User: A lone phenylalanine stands out in a largely polar, helical site on small ribosomal subunit protein uS15 from Leptospira biflexa serovar Patoc. What does an antibody Fv need to bind there?

Target sequence: MITKEQKQQIIATFGSKPNDTGSAEVQIALLDSRIKDLTEHFKANKKDFHSRRGLIAMVNQRKSLLEYLKRSNLESYKKLIEKLGLRK

Starting Fv: VH: QVQLVQSGAEVKKPGASVKVSCKASGYTFLSYTMHWVRQAPGQGLEWMGRIIFQYNVAKYAPRLQDRVTMTRDTSTSTVYMELSSLRSEDTAVYYCARSEDSPMQYWGQGTTVTVSS VL: DVVMTQSPLSLPVTLGQPASISCKSSQSLDPKSGLTYLNWFQQRPGQSPRRLIYEISNRSSGVPDRFSGSGSGTDFTLKISRVEAEDVGVYYCMQTNSYVPTFGQGTRLEIK

Computed backbone of the complex, before any changes:
């Protein structure tokens, strides 16, 4: 679970301006942080099927937001996926 | 309670580089930010920058951005601050300060860096 | 950059008496839809800084209740209801509402 402080630091790092809470970049970064945190949970708690559905939903949501960002701002998309470690 | 342990004191000549480490004792979470703050003798606190440990993404104070680099090692849960092209004005105690659920919640013991001819 | 200005810079206090430290920011810290990230730190002689207060008025774990924080906008205050010998040190305010955290210049508290 990401904390209020971690959320604020993500917003400050990935946003284009102070308190940039609404941009696709920030929404993707916040979601990605939650995905990575829950993934570590599954390594320790392999039988938590309820959290597993939540993870799948978040991964699909991140994919949708990334496709939107790619269409709307390719340069920002490229920078973001590198910073988040999502490049392939 | 988290304990942050920093590397030992350093004496450097002008033009050299220094790399200070900061490691949490005990269990470490990935979801934290590490700040670096320095204090010249008899002076106040100066923020140098921060790194988001999870992403290895840093932001630096504008005055220092050409000379400072912050990195981390996930296998050892260690954060590093490197300051290059040292000047006598860089003589200070360097602190790491960790933010988990609130700003600069835990502080390291400090690392004295002395830059002298 | 948000400039944080503390007053007084030197604060001699009699044991058992109250103390008050002012911190003023160069621009309002009242965010439109968020919390005000105004913090207070104590640095005892020869020690690392220690956070006392976060988000204006929340005491950190282990901080005695004689420490309290208040304020809004540009004006913030740290109060110590009864100063003890262990309170000697330098006190810093800090904001993290902007991209660049900034500290006040410090207030040195001494027992007279």
């Amino acid at each position: 679970m990401i904390t209020k402080e971690q959320k604020q630091q993500i917003i400050a790092t990935f946003g284009s301006k102070p308190n940039d809470t609404g941009s696709a970049e920030v929404q993707i970064a916040l979601l990605d942080s939650r995905i990575k945190d829950l993934t570590e949970h599954f390594k320790a708690n392999k039988k938590d099927f309820h959290s597993r559905r939540g993870l799948i939903a978040m991964v699909n949501q991140r994919k949708s937001l990334l496709e939107y960002l790619k269409r709307s701002n390719l340069e920002s998309y490229k920078k973001l996926i590198e910073k988040l470690g999502l490049r392939k | 309670q988290v304990q942050l342990v920093q590397s030992g004191a350093e004496v450097k000549k002008p033009g050299a580089s220094v790399k200070v480490s900061c490691k949490a004792s005990g269990y470490t979470f990935l979801s934290y930010t590490m700040h670096w703050v320095r204090q010249a003798p008899g002076q106040g606190l100066e923020w140098m920058g921060r790194i988001i440990f999870q992403y290895n993404v840093a932001k630096y104070a504008p005055r220092l951005q050409d000379r400072v680099t912050m990195t981390r090692d996930t296998s050892t849960s260690t954060v590093y601050m490197e300051l290059s092209s040292l000047r006598s004005e860089d003589t200070a105690v360097y602190y790491c300060a960790r933010s988990e659920d609130s700003p600069m919640q835990y502080w390291g013991q400090g690392t004295t860096v002395t830059v002298s001819s | 950059d948000v400039v944080m200005t503390q007053s007084p810079l030197s604060l001699p206090v009699t044991l058992g008496q109250p103390a008050s430290i002012s911190c003023k920011s160069s621009q309002s810290l009242d965010p439109k839809s968020g919390l005000t990230y105004l913090n207070w730190f104590q640095q005892r002689p020869g020690q690392s800084p220690r956070r006392l207060i976060y988000e204006i008025s929340n005491r950190s774990s282990g901080v005695p209740d004689r420490f309290s924080g208040s304020g809004s906008g540009t004006d913030f205050t740290l109060k110590i209801s009864r100063v003890e010998a262990e309170d000697v040190g330098v006190y810093y305010c800090m904001q993290t509402n902007s991209y660049v955290p900034t500290f006040g210049q410090g207030t040195r508290l001494e027992i007279k």

Reply: Nothing here comes from an assay; all structures and effects on binding are a model's predictions. Residues are numbered sequentially along each chain, not by an antibody scheme. The starting Fv is the current lead, but it has no reliable pose, so its contacts are unknown.

User: Does changing heavy-chain Arg50 to Leu in CDR-H2 and light-chain Tyr99 to Ile in CDR-L3 gain or lose affinity?

Reply: Neither; predicted binding is equally poor. With both side chains aliphatic, the pose remains uncertain, and the changes are dropped.

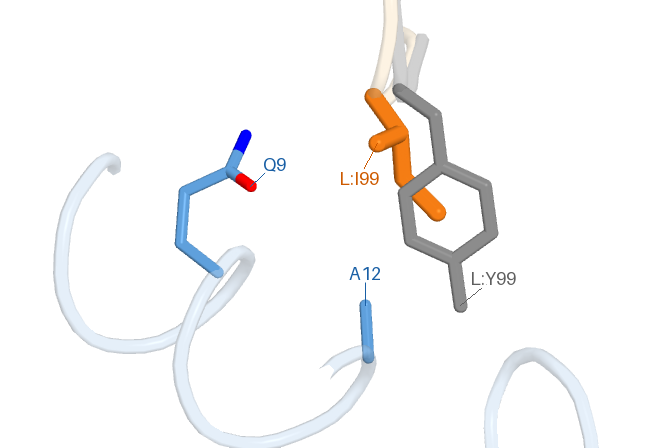
Light-chain Tyr99 to Ile near target Gln9 and Ala12, with the old binder overlaid on the new pose, the old side chain gray, the new orange and target residues blue. Throughout, dashed lines are the polar contacts of just the one model drawn; the text goes by what most predictions agree on, which may be fewer bonds.

User: Is light-chain Tyr99 to Leu alone beneficial, detrimental or neutral?

Reply: Neutral, as modelled. Trading the phenol for a branched hydrocarbon leaves the Fv without a dependable placement.

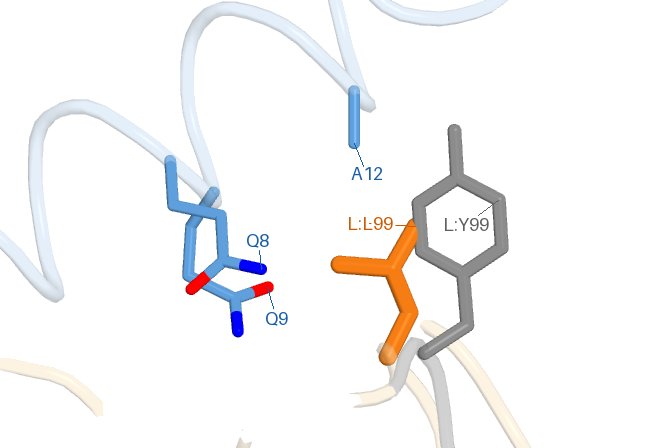
Light-chain Tyr99 to Leu, overlaid near target Gln8, Gln9 and Ala12.

User: What would you expect heavy-chain Ser99 to Lys, in CDR-H3, to do to binding?

Reply: Probably nothing. With a long, positive side chain here, the prediction is just as poor and the pose unresolved.

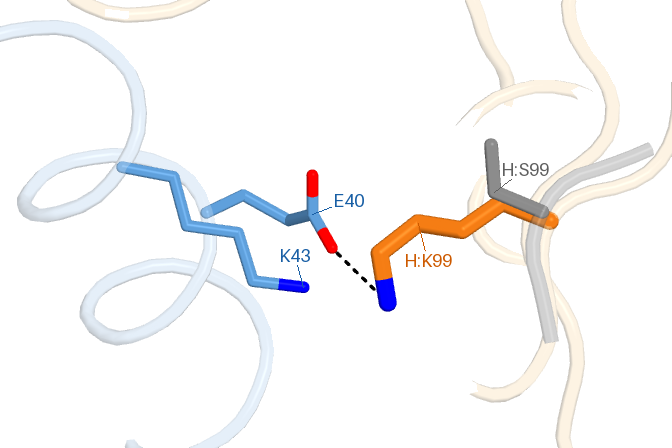
Heavy-chain Ser99 to Lys, overlaid near target Glu40 and Lys43.

User: Does light-chain Tyr99 to Phe raise or lower affinity?

Reply: Neither, by prediction. Keeping the ring while removing its hydroxyl yields no trustworthy interface.

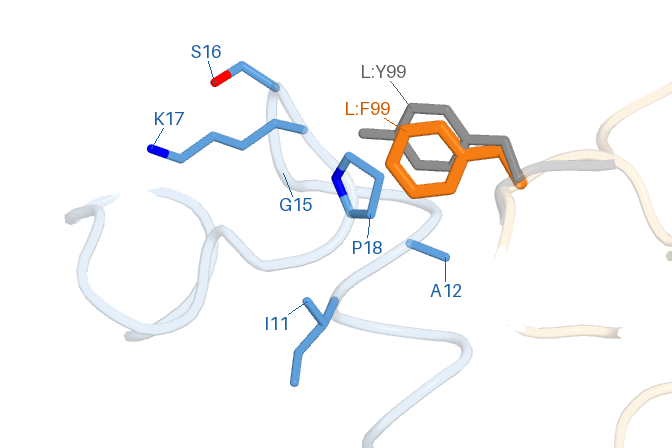
Light-chain Tyr99 to Phe near target Ile11, Ala12 and Pro18.

User: Choose a label for heavy-chain Pro103 to Asn in CDR-H3: beneficial, detrimental or neutral.

Reply: Neutral in the model. Asparagine allows more backbone freedom and can hydrogen-bond, but the pose stays unsettled.

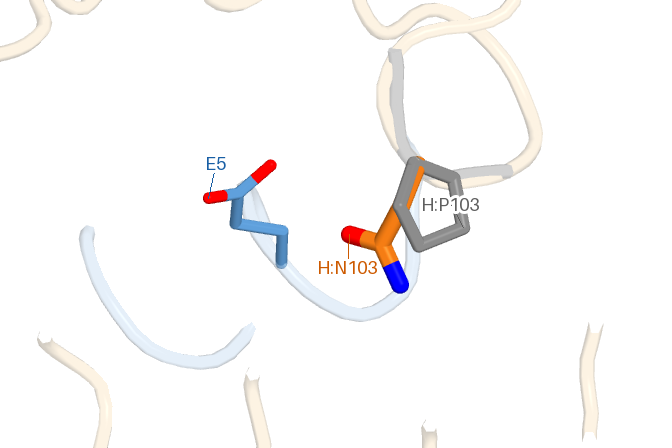
Heavy-chain Pro103 to Asn, overlaid near target Glu5.

User: What should light-chain Tyr99 to Trp do to binding, if anything?

Reply: Probably nothing. The larger ring is predicted to fare as poorly as the other replacements here, so the starting Fv remains the current lead.

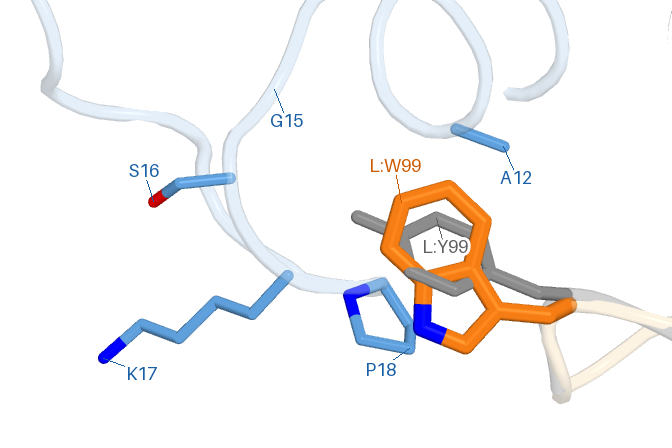
Light-chain Tyr99 to Trp near target Ala12, Lys17 and Pro18.

User: Does light-chain Ser98 to Asp, next door in CDR-L3, gain or lose affinity?

Reply: It gains predicted affinity and becomes the current lead. A credible pose appears, although the aspartate only grazes target Pro18. That hardly explains the gain; an effect on loop shape is possible.

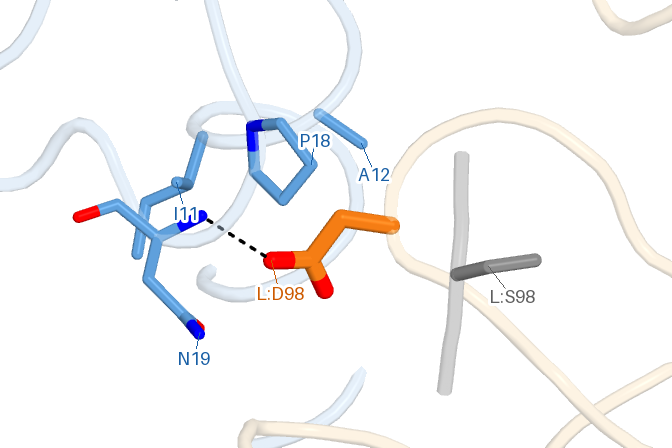
Light-chain Ser98 to Asp, overlaid near target Pro18 and Asn19.

User: Heavy-chain Val57 in CDR-H2 rests against target Thr13 and Lys83. How would you label Val57 to Leu?

Reply: Strongly detrimental in the prediction, so valine stays. The pose becomes unreliable. The longer side chain may be hard to accommodate among this design's particular neighbours, though no contacts confirm that.

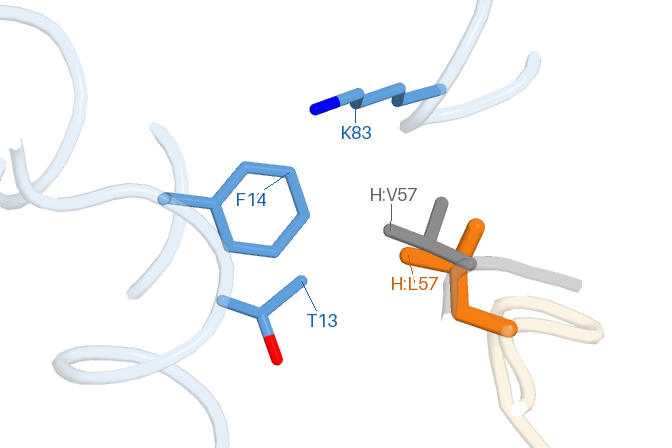
Heavy-chain Val57 to Leu near target Thr13, Phe14 and Lys83.

User: Heavy-chain Ser31 in CDR-H1 touches target Gln6 and hydrogen-bonds to it through its own backbone. Heavy-chain Asp101 in CDR-H3 meets target Thr3, and light-chain Asp98 grazes target Pro18. What do you expect from heavy-chain Ser31 to Phe and Asp101 to Ser, with light-chain Asp98 to Leu?

Reply: Probably little; computed binding is about the same, and the current lead stands. The phenylalanine keeps the backbone bond and also reaches target Ile2, Ser33, Lys36 and Asp37. The leucine lies against target Ile11, Ala12, Pro18 and Asn19, while the serine only skims target Thr3 and Glu5. Added packing may be offset by looser CDR-H3 contact.

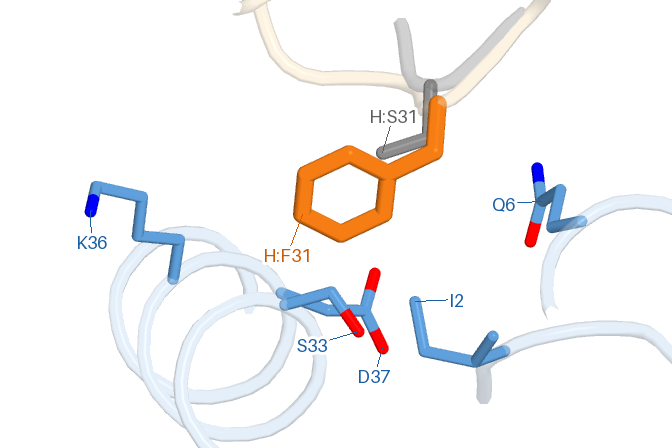
Heavy-chain Ser31 to Phe near target Ile2, Gln6 and Asp37.

User: Heavy-chain Ser31 meets target Gln6, heavy-chain Lys59 in CDR-H2 meets target Thr13, and light-chain Leu35 in CDR-L1 meets target Gln8. Does combining Ser31 to Phe, Lys59 to Val and Leu35 to Ile gain or lose affinity?

Reply: It loses predicted affinity and is set aside. No clear pose survives. Valine and isoleucine branch close to the backbone and might fit awkwardly, but no single change can be blamed.

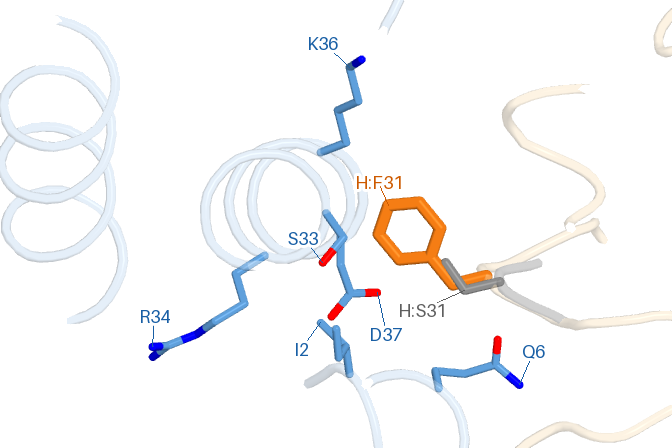
Heavy-chain Ser31 to Phe near target Gln6, Ser33 and Arg34.

User: Which label fits light-chain Leu35 to Asn alone, replacing that contact with target Gln8?

Reply: Neutral, as computed, so leucine stays. Asparagine just brushes target Lys4. Elsewhere, some packing disappears while the backbones of heavy-chain Glu100 and light-chain Thr96 bond to target Gln6 and Gln8 respectively, perhaps an even trade.

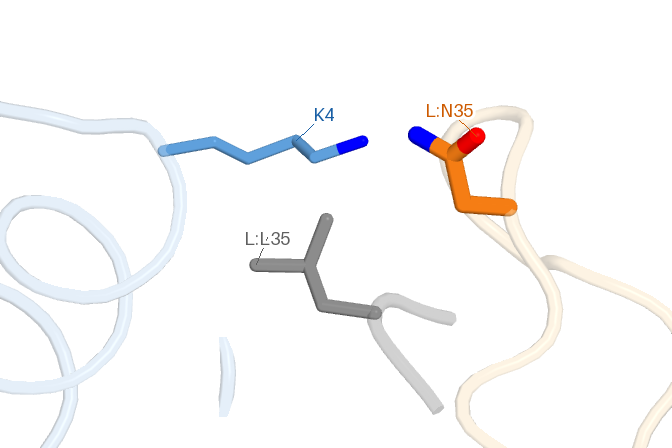
Light-chain Leu35 to Asn, overlaid near target Lys4.

User: Light-chain Leu35 touches target Gln8, and light-chain Tyr99 lies against target Ala12 and Pro18. What would Leu35 to Ser with Tyr99 to Val do to binding?

Reply: Probably weaken it, according to the model, and neither is kept. The pose turns uncertain, possibly because shrinking both side chains removes too much light-chain support.

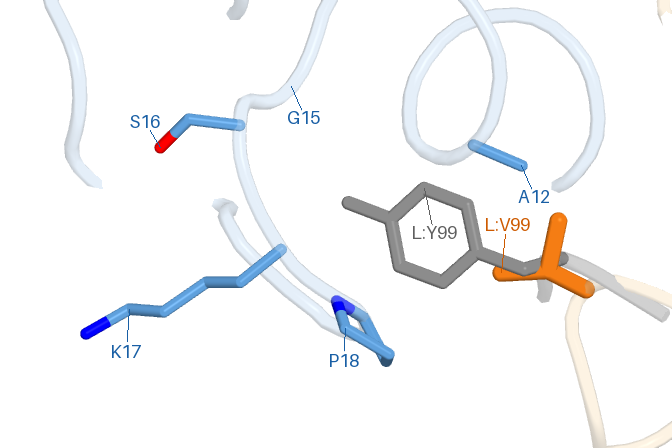
Light-chain Tyr99 to Val near target Ala12 and Pro18.

User: Heavy-chain Ile52 in CDR-H2 contacts target Ile10 and Thr13; light-chain Leu29 in CDR-L1 and Pro101 in CDR-L3 make no consistent contact. Does affinity rise or fall with Ile52 to Leu, Leu29 to Val and Pro101 to Tyr?

Reply: Predicted affinity rises, and all three enter the current lead. Heavy-chain Leu52 sits against target Gln9 and Thr13, light-chain Tyr101 hydrogen-bonds to target Gln9, and light-chain Val29 still lacks a steady partner. Heavy-chain Ser31 also gains a bond to target Asp37. Tyrosine offers a polar group that proline lacks, which plausibly helps, but its contribution is not isolated.

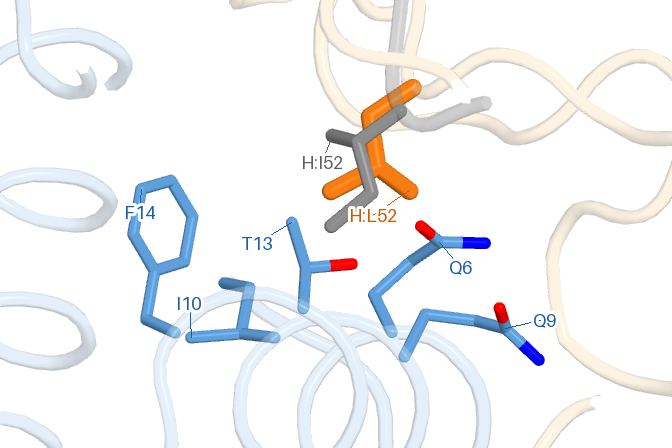
Heavy-chain Ile52 to Leu near target Gln9, Ile10 and Thr13.

User: In CDR-H1, heavy-chain Leu30 and Tyr32 scarcely reach target Glu40 and Gln6 respectively. Is Leu30 to Thr with Tyr32 to Asn beneficial, detrimental or neutral?

Reply: Neutral by prediction, and neither is carried forward. Both new residues make the same glancing contacts, suggesting these positions bear little load.

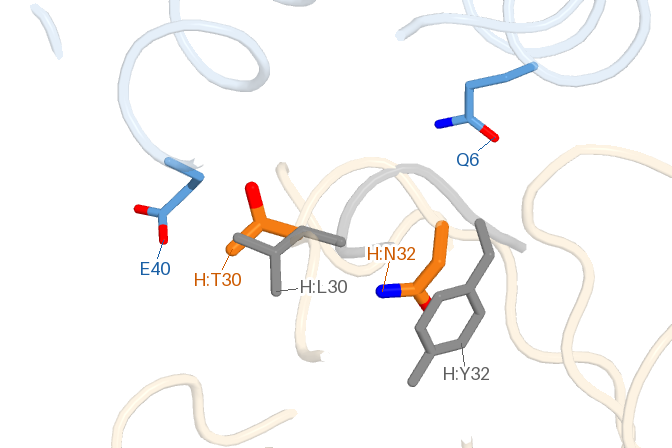
Heavy-chain Leu30 to Thr and Tyr32 to Asn near target Gln6 and Glu40.

User: Heavy-chain Gln54 in CDR-H2 hydrogen-bonds to target Ser33 and Asp37 and leans on target Lys36. Heavy-chain Val57 now touches only target Thr13. What should Gln54 to Arg with Val57 to Leu do to binding?

Reply: Probably strengthen it greatly; this prediction makes it the current lead. Arginine stays against target Lys36 and forms a salt bridge with target Asp37, while leucine spans target Thr13, Phe14 and Lys83. Charge pairing and broader packing may both contribute. The same leucine fares badly in the earlier design, so its value seems to depend on the arginine or the intervening changes.

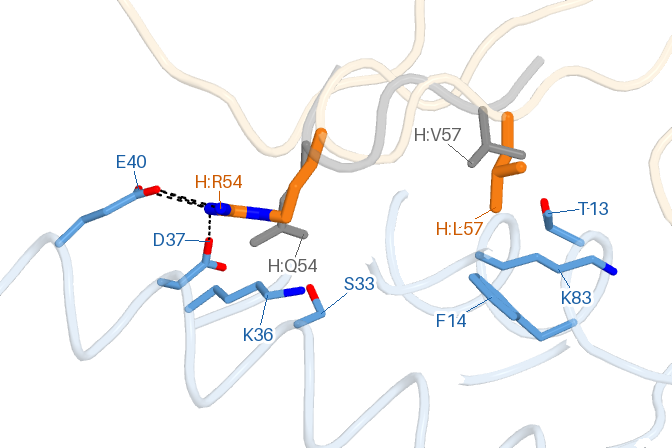
Heavy-chain Gln54 to Arg and Val57 to Leu near target Phe14, Lys36, Asp37 and Lys83.

User: Heavy-chain Arg50 hydrogen-bonds to target Thr13 and to both backbone and side chain of target Gln9. Does Arg50 to Val gain or lose affinity?

Reply: It loses modelled affinity, so arginine stays. Valine hardly reaches target Gln9, and its side chain cannot hydrogen-bond. New bonds elsewhere, to target Glu5 and Lys4, apparently fail to compensate.

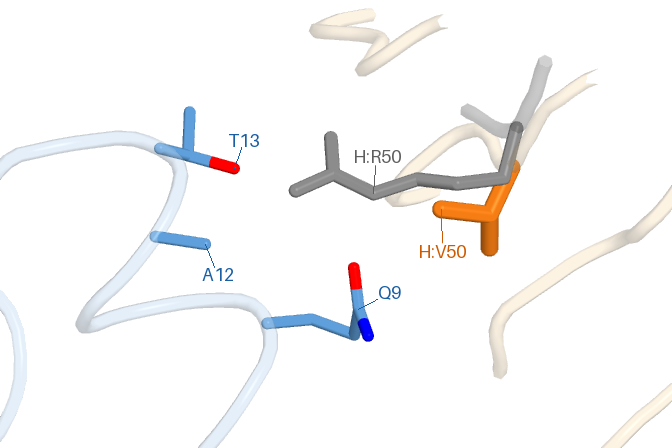
Heavy-chain Arg50 to Val near target Gln9, Ala12 and Thr13.

User: Heavy-chain Phe53 in CDR-H2 has no persistent target contact. Which label suits Phe53 to Val?

Reply: Beneficial in the prediction, and it joins the current lead. Valine makes no lasting contact either, but heavy-chain His35 and Ser99 gain hydrogen bonds to target Glu5, and heavy-chain Tyr32 meets target Thr3. The effect looks indirect, perhaps from loops settling around a smaller side chain.

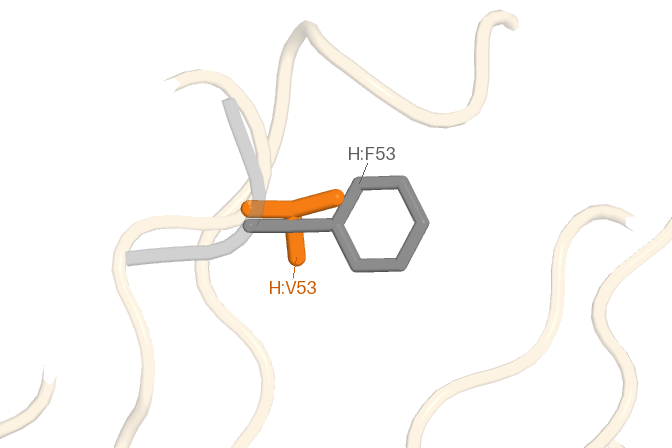
Heavy-chain Phe53 to Val, with no target residue close enough to draw.

User: Which design is best overall?

Reply: The one combining heavy-chain Ile52 to Leu, Phe53 to Val, Gln54 to Arg and Val57 to Leu with light-chain Leu29 to Val, Ser98 to Asp and Pro101 to Tyr. Its interface is confidently modelled, and its predicted binding is far better than the starting Fv's.

Final Fv: VH: QVQLVQSGAEVKKPGASVKVSCKASGYTFLSYTMHWVRQAPGQGLEWMGRILVRYNLAKYAPRLQDRVTMTRDTSTSTVYMELSSLRSEDTAVYYCARSEDSPMQYWGQGTTVTVSS VL: DVVMTQSPLSLPVTLGQPASISCKSSQSVDPKSGLTYLNWFQQRPGQSPRRLIYEISNRSSGVPDRFSGSGSGTDFTLKISRVEAEDVGVYYCMQTNDYVYTFGQGTRLEIK

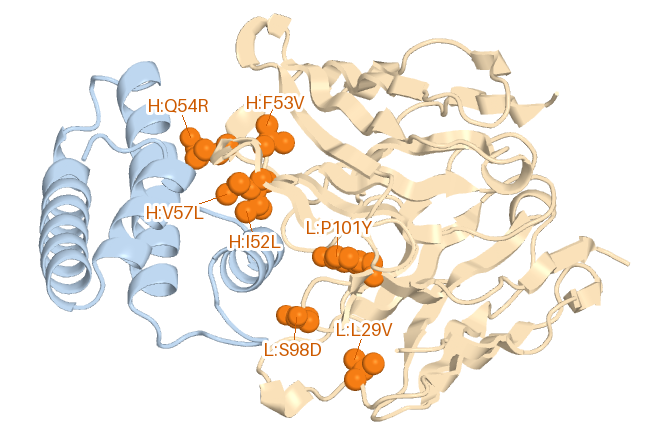
The whole final complex, with the target pale blue, the binder pale orange and side chains differing from the start as orange spheres.

User: What does this target want from a binder?

Reply: The predictions favor a CDR-H2 that pairs long polar side chains with hydrophobic packing. Heavy-chain Arg50 bonds to target Gln9 and Thr13, and heavy-chain Arg54 pairs with target Asp37. Heavy-chain Leu52 covers target Ile10, while heavy-chain Tyr55 and Leu57 meet the site's phenylalanine, target Phe14.

They also favor hydrogen-bond donors around target Glu5, supplied by heavy-chain His35 and Ser99 and light-chain Tyr101, and an acid, light-chain Glu55, opposite target Lys4. Light-chain Asp98 and heavy-chain Val53 help predicted binding despite little or no direct contact.

The predictions argue against a short hydrophobic replacement for heavy-chain Arg50, against shrinking light-chain Leu35 and Tyr99 together, and against assuming that more contact is better or that a change behaves alike in every background.